Interviewer: What surface does this nanobody cover on its target, the bacterial Phage-Barnase-EndoU-ColicinE5/D-RelE like nuclease 3 domain-containing protein?

The target sequence is MENKWIFETVDYKGTPVVLSRDTWHTKAGNDKEGTHPEIRDYLEDVKTTVEAPDLVSRSTRDERSCIFYKLRIGRGVFAGKHLVVVVKYVKETTGLKGYVSTMYISRNVYSKGVQLWPEKKIQTK

The starting binder is QVQLVESGGGLVQVGGSLRLSCVVSGSISSIYAMGWYRQAPGKRREMVADIGPLGSTNYAGSVKGRFTISRDNAKKTSYLQMNNVKPEDTGVYYCRLAAGKFYWGQGTQVTVSS

In silico complex, binder last:
């Protein structure tokens, strides 16, 4: 029987994060077209974006969710575009755990929420 | 200060078996993910198997059913059991740890002879 998680890893702060097989198939597709079929070849990039993002912001739609970005990760027709991974965090008996809720390729970074990562940048001379 | 040391690589005949080990030394979080990646000559490094902090495992399609990843948390060790190996399994196998950032081992060569 296949594992219900397409991956289980840790985010940039060491919090466990999972991507369910159902969510992956809904977004990337399997036998049917997904809602974000462009992500099909980016599964490893989705995982590494969670593990080591370039930018993380709080979602304005759901205070339990964070938006992870990997900048300019796109290849081929997506060159110069960004990978976006949305993670919803839930308190469970074992501690805080993240669930990837969606992922897609985006031309722009549309973040209105509080920036969580990188932390405040120090300007040096 | 974190180091990953792979062992168990070598020459194996087609259809044979080999077990790789990766020992983590140094101070790390108690919560981490581990994985095995491989790089064949002229190709990019690719994921072979991973195992999450809660024990969930995942495999590349090309190795599913033939390879098994496991971990022993007390020993901070990951294992990759390679069964029914094929010529396309030849390459350098790297252990990877994710714990706030990435750590890589130096790699161990696996060569499948026909």
């Amino acid at each position: 029987m296949e594992n219900k998680w397409i991956f289980e890893t840790v985010d940039y702060k060491g919090t466990p994060v999972v991507l369910s097989r159902d969510t992956w198939h809904t977004k990337a597709g399997n036998d049917k077209e997904g809602t974000h079929p462009e992500i099909r070849d980016y599964l490893e990039d989705v995982k590494t974006t969670v593990e080591a993002p370039d930018l993380v912001s709080r979602s304005t739609r759901d205070e339990r969710s964070c938006i992870f970005y990997k900048l300019r990760i796109g290849r081929g027709v997506f060159a110069g575009k960004h990978l976006v991974v949305v993670v919803k965090y839930v308190k469970e008996t074992t501690g805080l755990k993240g669930y990837v809720s969606t992922m897609y390729i985006s031309r722009n970074v549309y973040s209105k929420g509080v920036q969580l990562w990188p932390e405040k940048k120090i300007q040096t001379k | 200060q974190v180091q990953l040391v792979e062992s168990g690589g070598g020459l194996v005949q087609v259809g044979g078996s080999l077990r790789l080990s990766c020992v983590v030394s140094g101070s790390i979080s108690s919560i981490y993910a581990m994985g095995w990646y491989r790089q064949a000559p002229g190709k990019r490094r690719e994921m072979v198997a991973d195992i999450g902090p809660l024990g969930s495992t995942n495999y590349a399609g090309s190795v599913k059913g033939r390879f098994t990843i496991s971990r022993d948390n007390a020993k901070k060790t990951s294992y990759l059991q390679m069964n029914n190996v094929k010529p396309e399994d030849t390459g350098v196998y790297y252990c990877r740890l994710a714990a706030g950032k990435f750590y890589w081992g130096q790699g161990t060569q696996v060569t499948v002879s026909s």

Designer: Numbering sequentially along each chain, the binder's CDR1 and CDR2 cover the target's strand from I6 to V10, along with nearby N3, W5 and P16. CDR3, joined by binder Y37 and D50, meets a target helix bearing E44, K47, T48 and E51. All structures and outcomes here are computed, and none is confirmed by experiment.

Interviewer: Take Y32F with S56T. Binder Y32 grazes target V10, while S56 lies against target E8 and hydrogen bonds to it. What happens?

Designer: Computed binding goes down. T56 keeps the E8 contacts and reaches target W5, but binder I31 leaves target P16 and binder G55 loses its backbone bond to E8. The loops may shift, through either change.

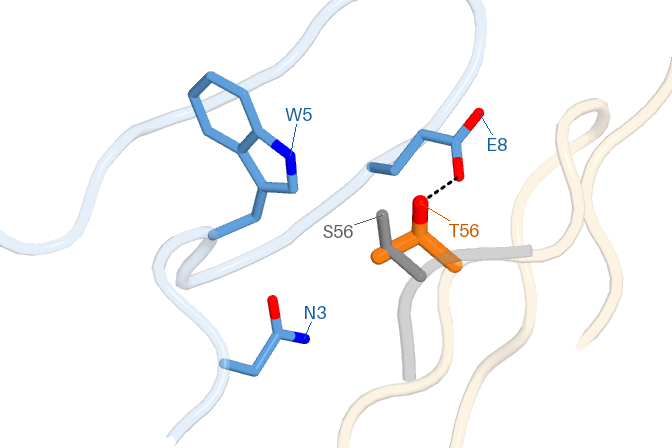
S56T is shown near target N3, W5 and E8, with the old side chain gray, the new one orange and target residues blue. These views use one predicted model apiece and draw its polar contacts as dashes; the text goes by what most predictions agree on, which may be fewer bonds.

Interviewer: Binder N58 hydrogen bonds to the backbone of target W5 and I6 and rests on I6. What about N58T?

Designer: Predicted affinity is about the same, so the starting design remains the current lead. Threonine only brushes that stretch, which suggests the asparagine's bonds bring little net gain.

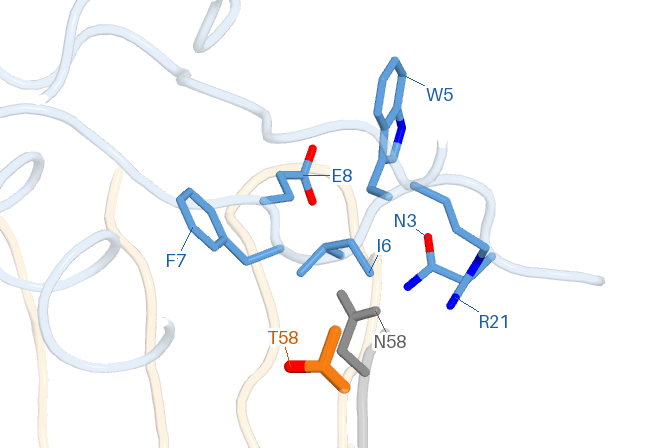
N58T is shown beside target N3, W5, I6 and F7.

Interviewer: And P53V with G55A? Binder P53 nestles among target E8, T9, V10 and P16, and G55 makes a backbone bond to E8.

Designer: The variant is predicted to bind far worse, with no reliable placement on the target. Proline restricts the backbone and glycine permits unusual angles, so either may be needed to shape this turn.

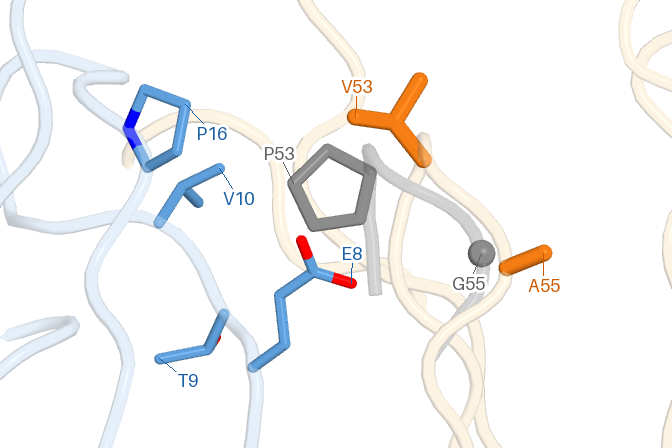
P53V and G55A are laid onto the earlier pose near target E8, T9, V10 and P16.

Interviewer: Binder R96 forms a salt bridge with target E51 but sits near the like charge of target K47. How does R96N fare?

Designer: The predicted effect is strongly negative, and the pose becomes uncertain. Short, neutral asparagine cannot form that bridge, which probably outweighs any repulsion from K47.

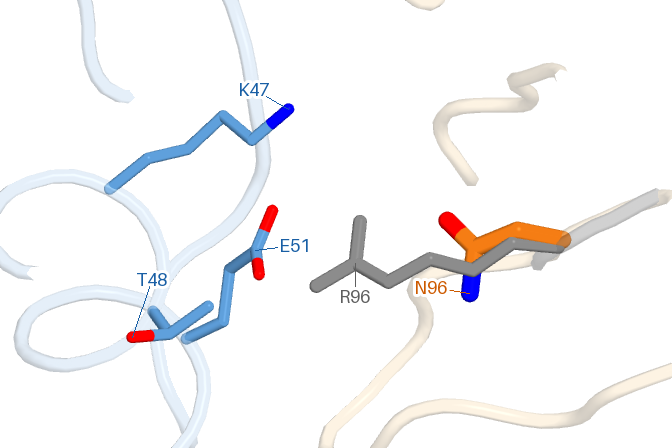
R96N is overlaid on the earlier pose beside target K47 and E51.

Interviewer: What about I31L with R96V, changing the residues that meet target P16 and E51?

Designer: Computed binding drops steeply, leaving no dependable contacts to read. Losing the arginine could be enough to explain it, so this says little about leucine.

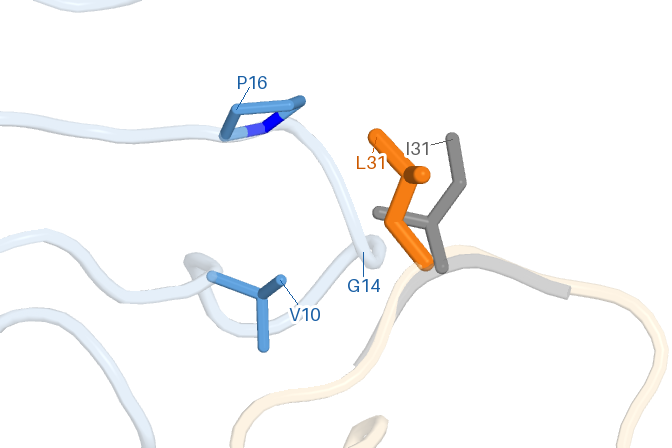
I31L is laid onto the earlier pose near target V10, G14 and P16.

Interviewer: Binder D50 makes a salt bridge with target K47, and N58 bonds to the target backbone. What do D50E and N58L do?

Designer: Predicted affinity is much lower, and no convincing complex emerges. Glutamate keeps the charge but may overreach K47, while leucine has no polar group to offer the backbone. Their effects cannot be separated.

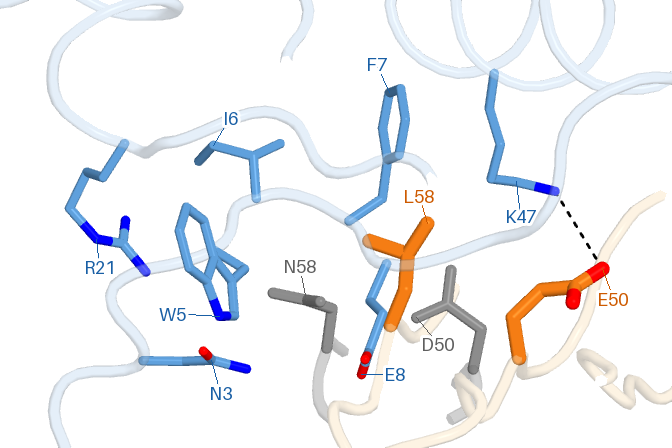
N58L and D50E appear with target W5, I6 and K47.

Interviewer: Consider I31F with T57M. Binder I31 rests on target P16, and T57 makes a backbone bond to target N3.

Designer: Computed binding goes up, and this variant becomes the current lead. Both contacts persist, while binder S56 moves a hydrogen bond from target E8 to N3. Aromatic rings often stack well on proline, which may help here, though methionine could also contribute.

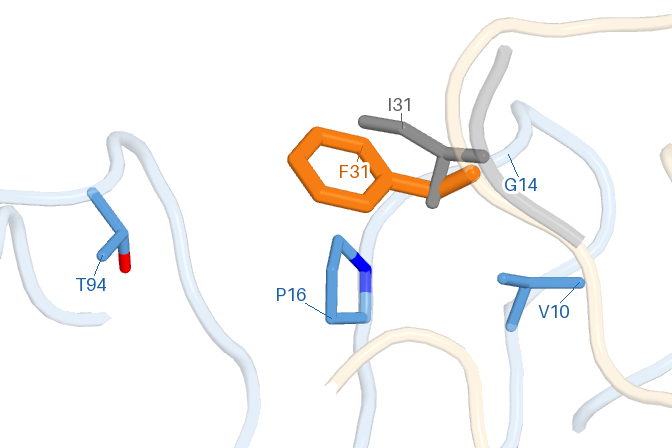
I31F is shown with target V10, G14, P16 and T94.

Interviewer: What of P53R with S56K? Binder P53 sits against the target strands, and S56 now bonds to target N3 as well as E8.

Designer: The pair is computed to be highly unfavorable, and the binder's position is unresolved. Although E8 is acidic, long cationic side chains may not fit this closely held turn.

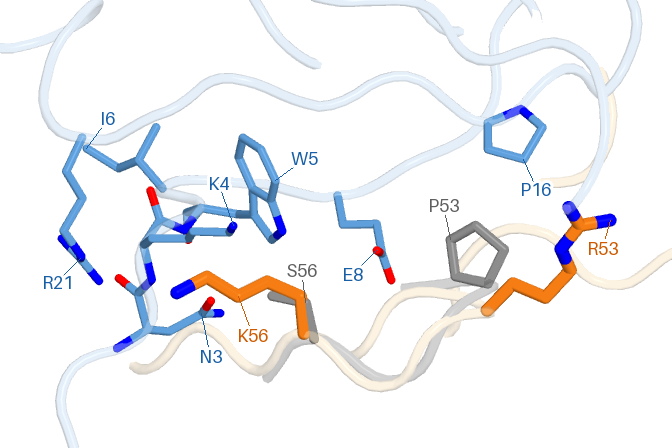
P53R and S56K are overlaid on the earlier pose near target N3, E8 and P16.

Interviewer: Suppose P53F replaces that same proline, alongside N58Q. In the current lead, N58 bonds to target R21 and the W5 backbone.

Designer: That is predicted to bind much worse. F53 touches target E8, T9 and P16, and Q58 bonds to the backbone of target I6, but binder Y37 loses target E44 and K47. Added bulk at the strands may lever the framework off the helix.

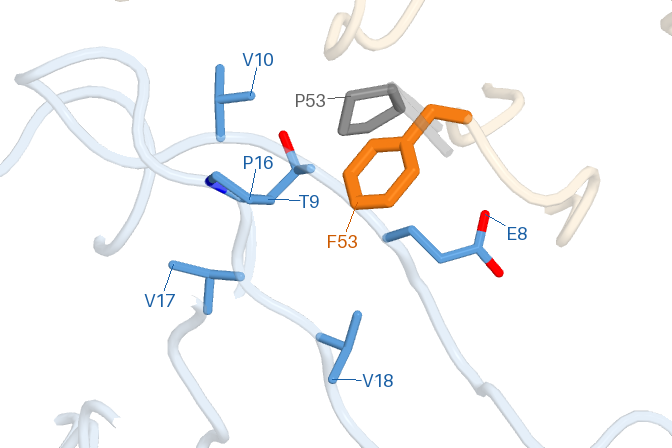
P53F is shown among target E8, T9, V10 and P16.

Interviewer: Binder Y32 and G52 only skim target V10 and E8, respectively. How about Y32F with G52K?

Designer: Predicted affinity is far lower, with no trustworthy pose. A glycine with little contact can still matter, perhaps because the loop has no room for a side chain. Y32F may share the blame.

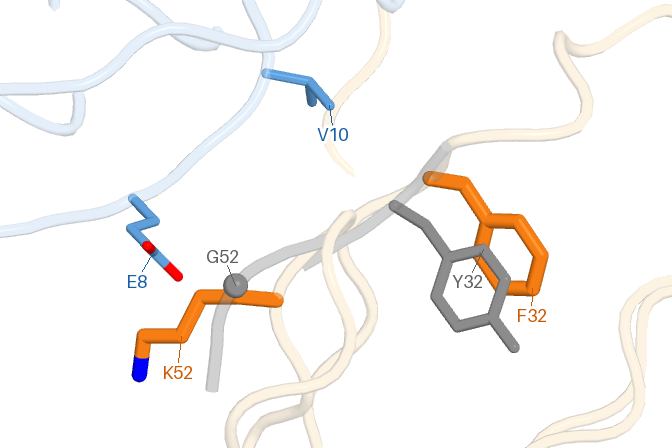
G52K and Y32F appear beside target E8 and V10.

Interviewer: And G52V with G55Y, where the first glycine skims target E8 and the second bonds to it through the backbone?

Designer: Computed binding falls sharply, and the variant cannot be placed with confidence. Replacing both glycines plausibly distorts the turn that holds E8.

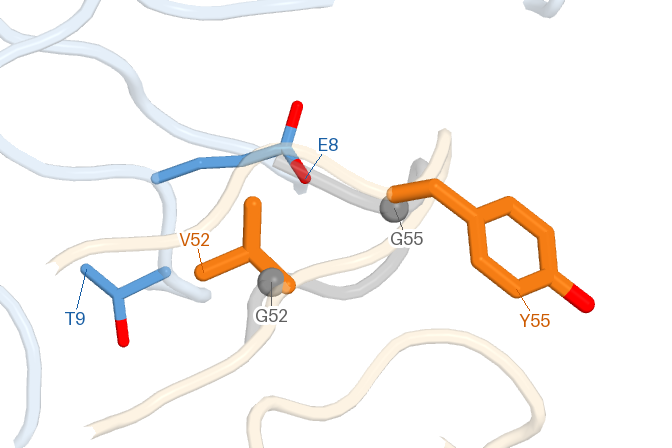
G52V and G55Y are laid onto the earlier pose beside target E8 and T9.

Interviewer: What if P53F, at the strand contact, comes with L54T? Binder L54 leans on target E8 and makes a backbone bond to it.

Designer: The predicted effect is large and negative. T54 still touches and bonds to E8, but F53 misses target V10, binder G55 loses its E8 bond, and binder F102 leaves target T48. Again, altering this turn seems to disturb the distant helix contacts.

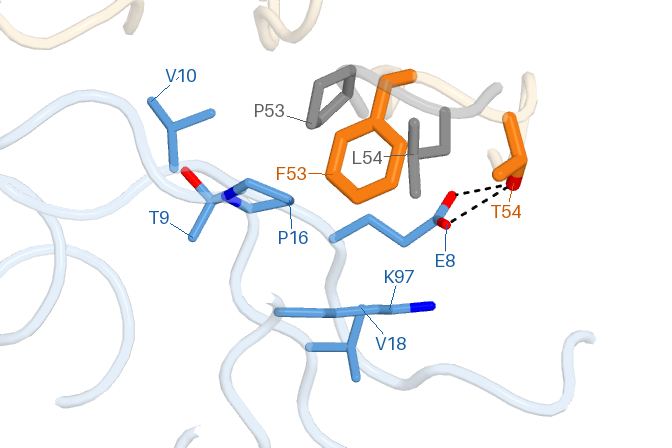
P53F and L54T are shown with target E8, T9, P16 and K97.

Interviewer: Binder F31 lies against target P16. What does F31Y do alone?

Designer: Predicted affinity is higher, so Y31 joins M57 in the current lead. The ring stays on P16 and adds a hydrogen bond to the backbone of target T94. Since the hydroxyl is the only addition, that bond is the likely reason.

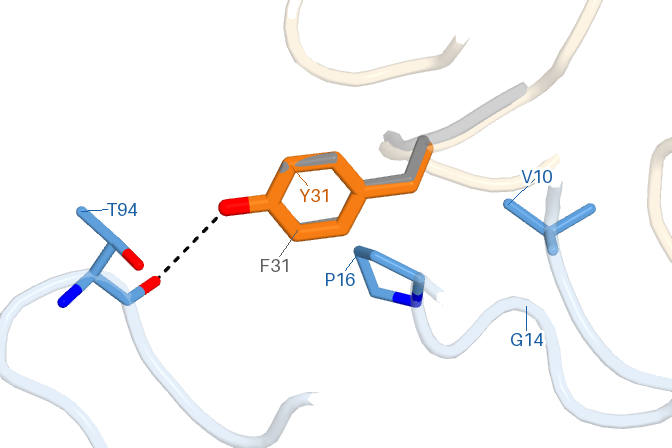
F31Y is shown near target V10, G14, P16 and T94.

Interviewer: Binder N58 now bonds to target N3, R21 and the W5 backbone. How does N58F compare?

Designer: It is predicted to bind worse. The ring spreads over target W5 through E8, and binder S56 switches a bond from N3 back to E8. Threonine gives up the asparagine's bonds without a predicted cost, so bulk is the likelier problem.

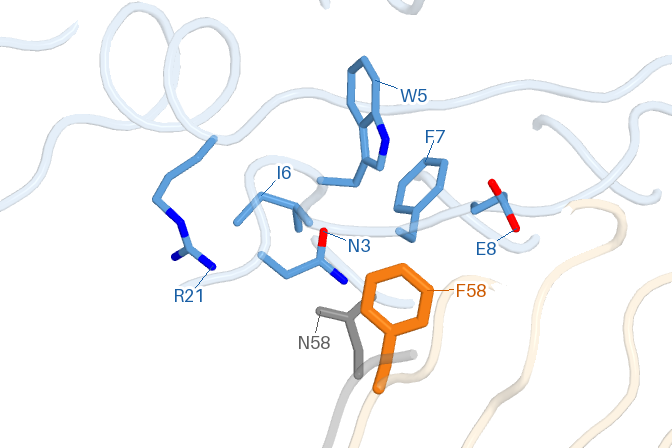
N58F appears alongside target W5, I6, F7 and E8.

Interviewer: Take Y31V with G52N. Binder Y31 engages target P16 and T94, while G52 hardly reaches target E8.

Designer: Computed binding goes down a long way, without a credible pose. Valine lacks the ring and hydroxyl, and asparagine may crowd the turn, so both could hurt.

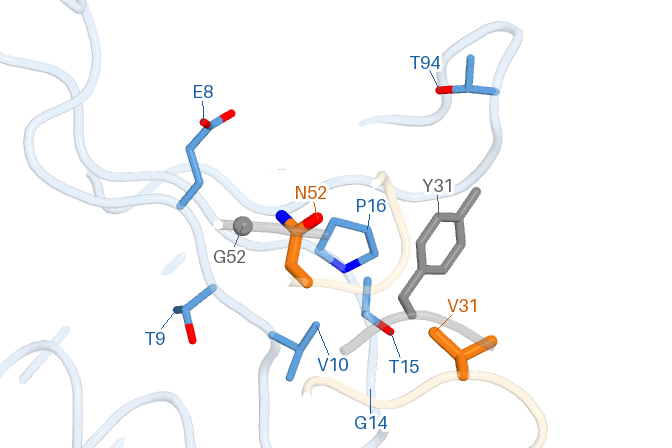
Y31V and G52N are shown with target E8, P16 and T94.

Interviewer: What about L54F with F102I? Binder L54 now touches target E8 and K97, and F102 covers target T48, E51 and A52.

Designer: The pair is computed to be favorable, and both changes enter the current lead. F54 keeps E8 and trades K97 for target P16 and T94, while I102 covers the same helix patch. Binder N58 regains its bond to target I6, and binder P53 leaves target V10. The ring's broader packing is a plausible cause, but neither change is isolated.

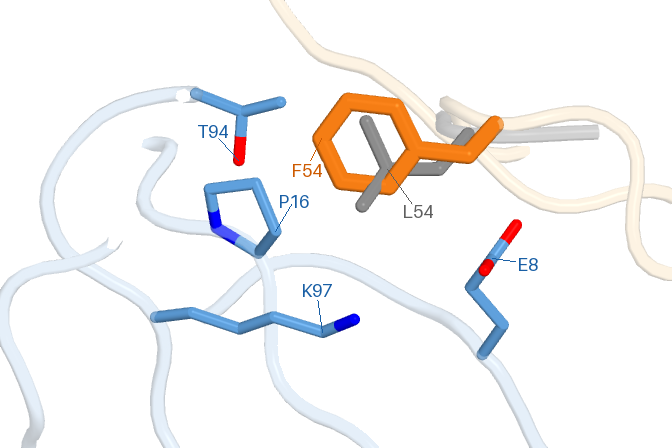
L54F is shown among target E8, P16, T94 and K97.

Interviewer: And G52L with R96K, changing the glycine near target E8 and the arginine bridging to target E51?

Designer: Predicted affinity is much lower, and the binding geometry is uncertain. Leucine may crowd CDR2, or lysine may lack arginine's reach. Whether lysine alone would serve stays open.

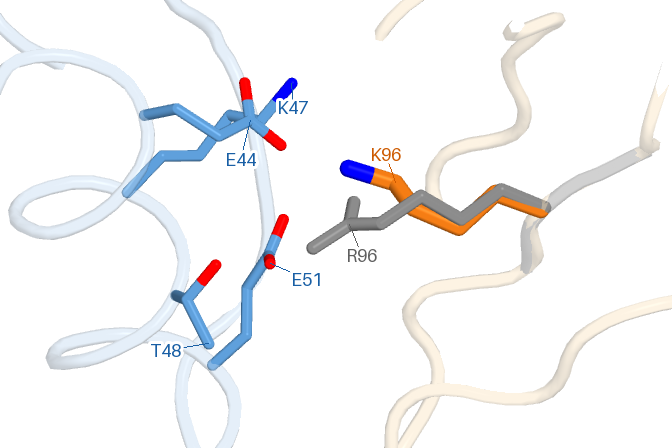
R96K is overlaid on the earlier pose near target E44, K47, T48 and E51.

Interviewer: Binder A33 sits against target T9, and I102 against target T48, E51 and A52. What follows from A33V with I102F?

Designer: The variant is predicted to bind far worse. V33 still meets T9, but F102 misses T48 and binder Y37 loses target E44 and K47. Earlier leads accommodate F102, so suspicion falls on valine acting as a wedge.

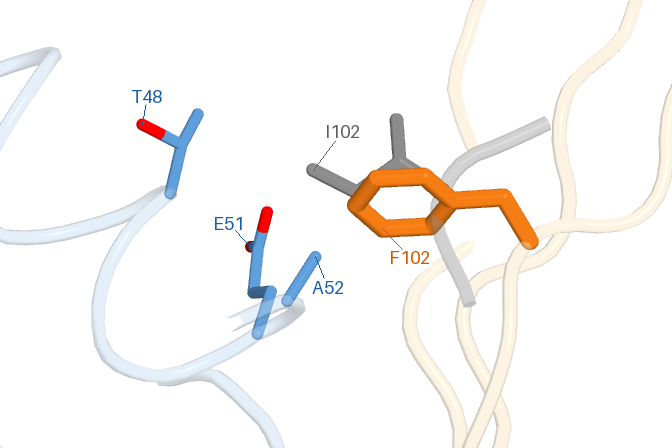
I102F is shown against target T48, E51 and A52.

Interviewer: Starting from those same contacts, what about A33V with I102H?

Designer: The predicted effect is strongly negative. V33 stays on target T9, and H102 bonds to the backbone of target E51 but leaves T48. Binder Y37 again loses the helix, which points toward the shared valine without proving it.

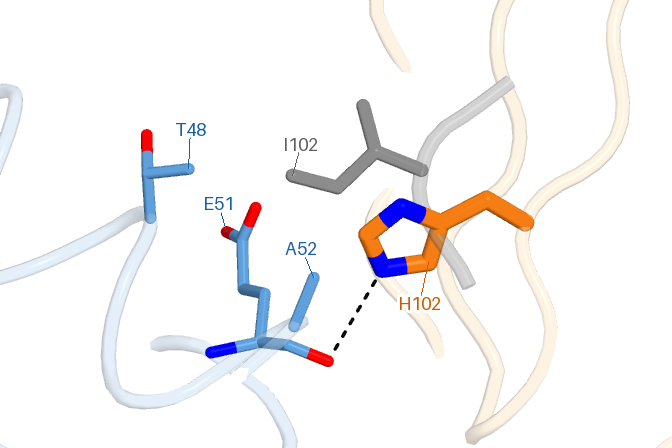
I102H appears beside target T48, E51 and A52.

Interviewer: Which design comes out best overall?

Designer: The one carrying I31Y, L54F, T57M and F102I. It is predicted to bind far better than the start, with a confidently modelled interface.

Its sequence is QVQLVESGGGLVQVGGSLRLSCVVSGSISSYYAMGWYRQAPGKRREMVADIGPFGSMNYAGSVKGRFTISRDNAKKTSYLQMNNVKPEDTGVYYCRLAAGKIYWGQGTQVTVSS

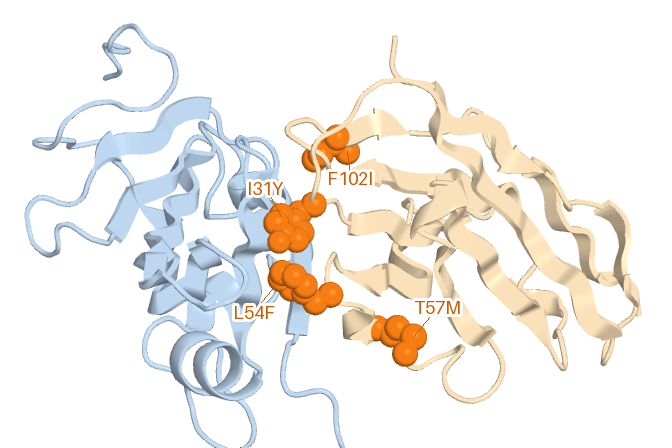
The whole final complex shows the target in pale blue and the binder in pale orange, with side chains that differ from the start as orange spheres.

Interviewer: So what does this target want from a binder?

Designer: The predictions favor holding the strands and the helix at once. Around target P16 and T94 they favor aromatic binder residues: tyrosine at 31 and, less certainly, phenylalanine at 54. Binder positions 54 to 57 supply backbone bonds to target E8 and N3, and position 58 suits a small polar side chain such as asparagine or threonine.

At the helix, they favor binder R96 paired with target E51, binder D50 with target K47, and binder Y37 bonded to target E44 and K47, plus a hydrophobic side chain such as isoleucine at binder 102.

They argue against removing the arginine, putting a bulky ring at 58, or replacing binder A33, G52, P53 or G55 with anything larger. The evidence for those small residues comes from paired changes, but they appear to let the binder sit close to both surfaces.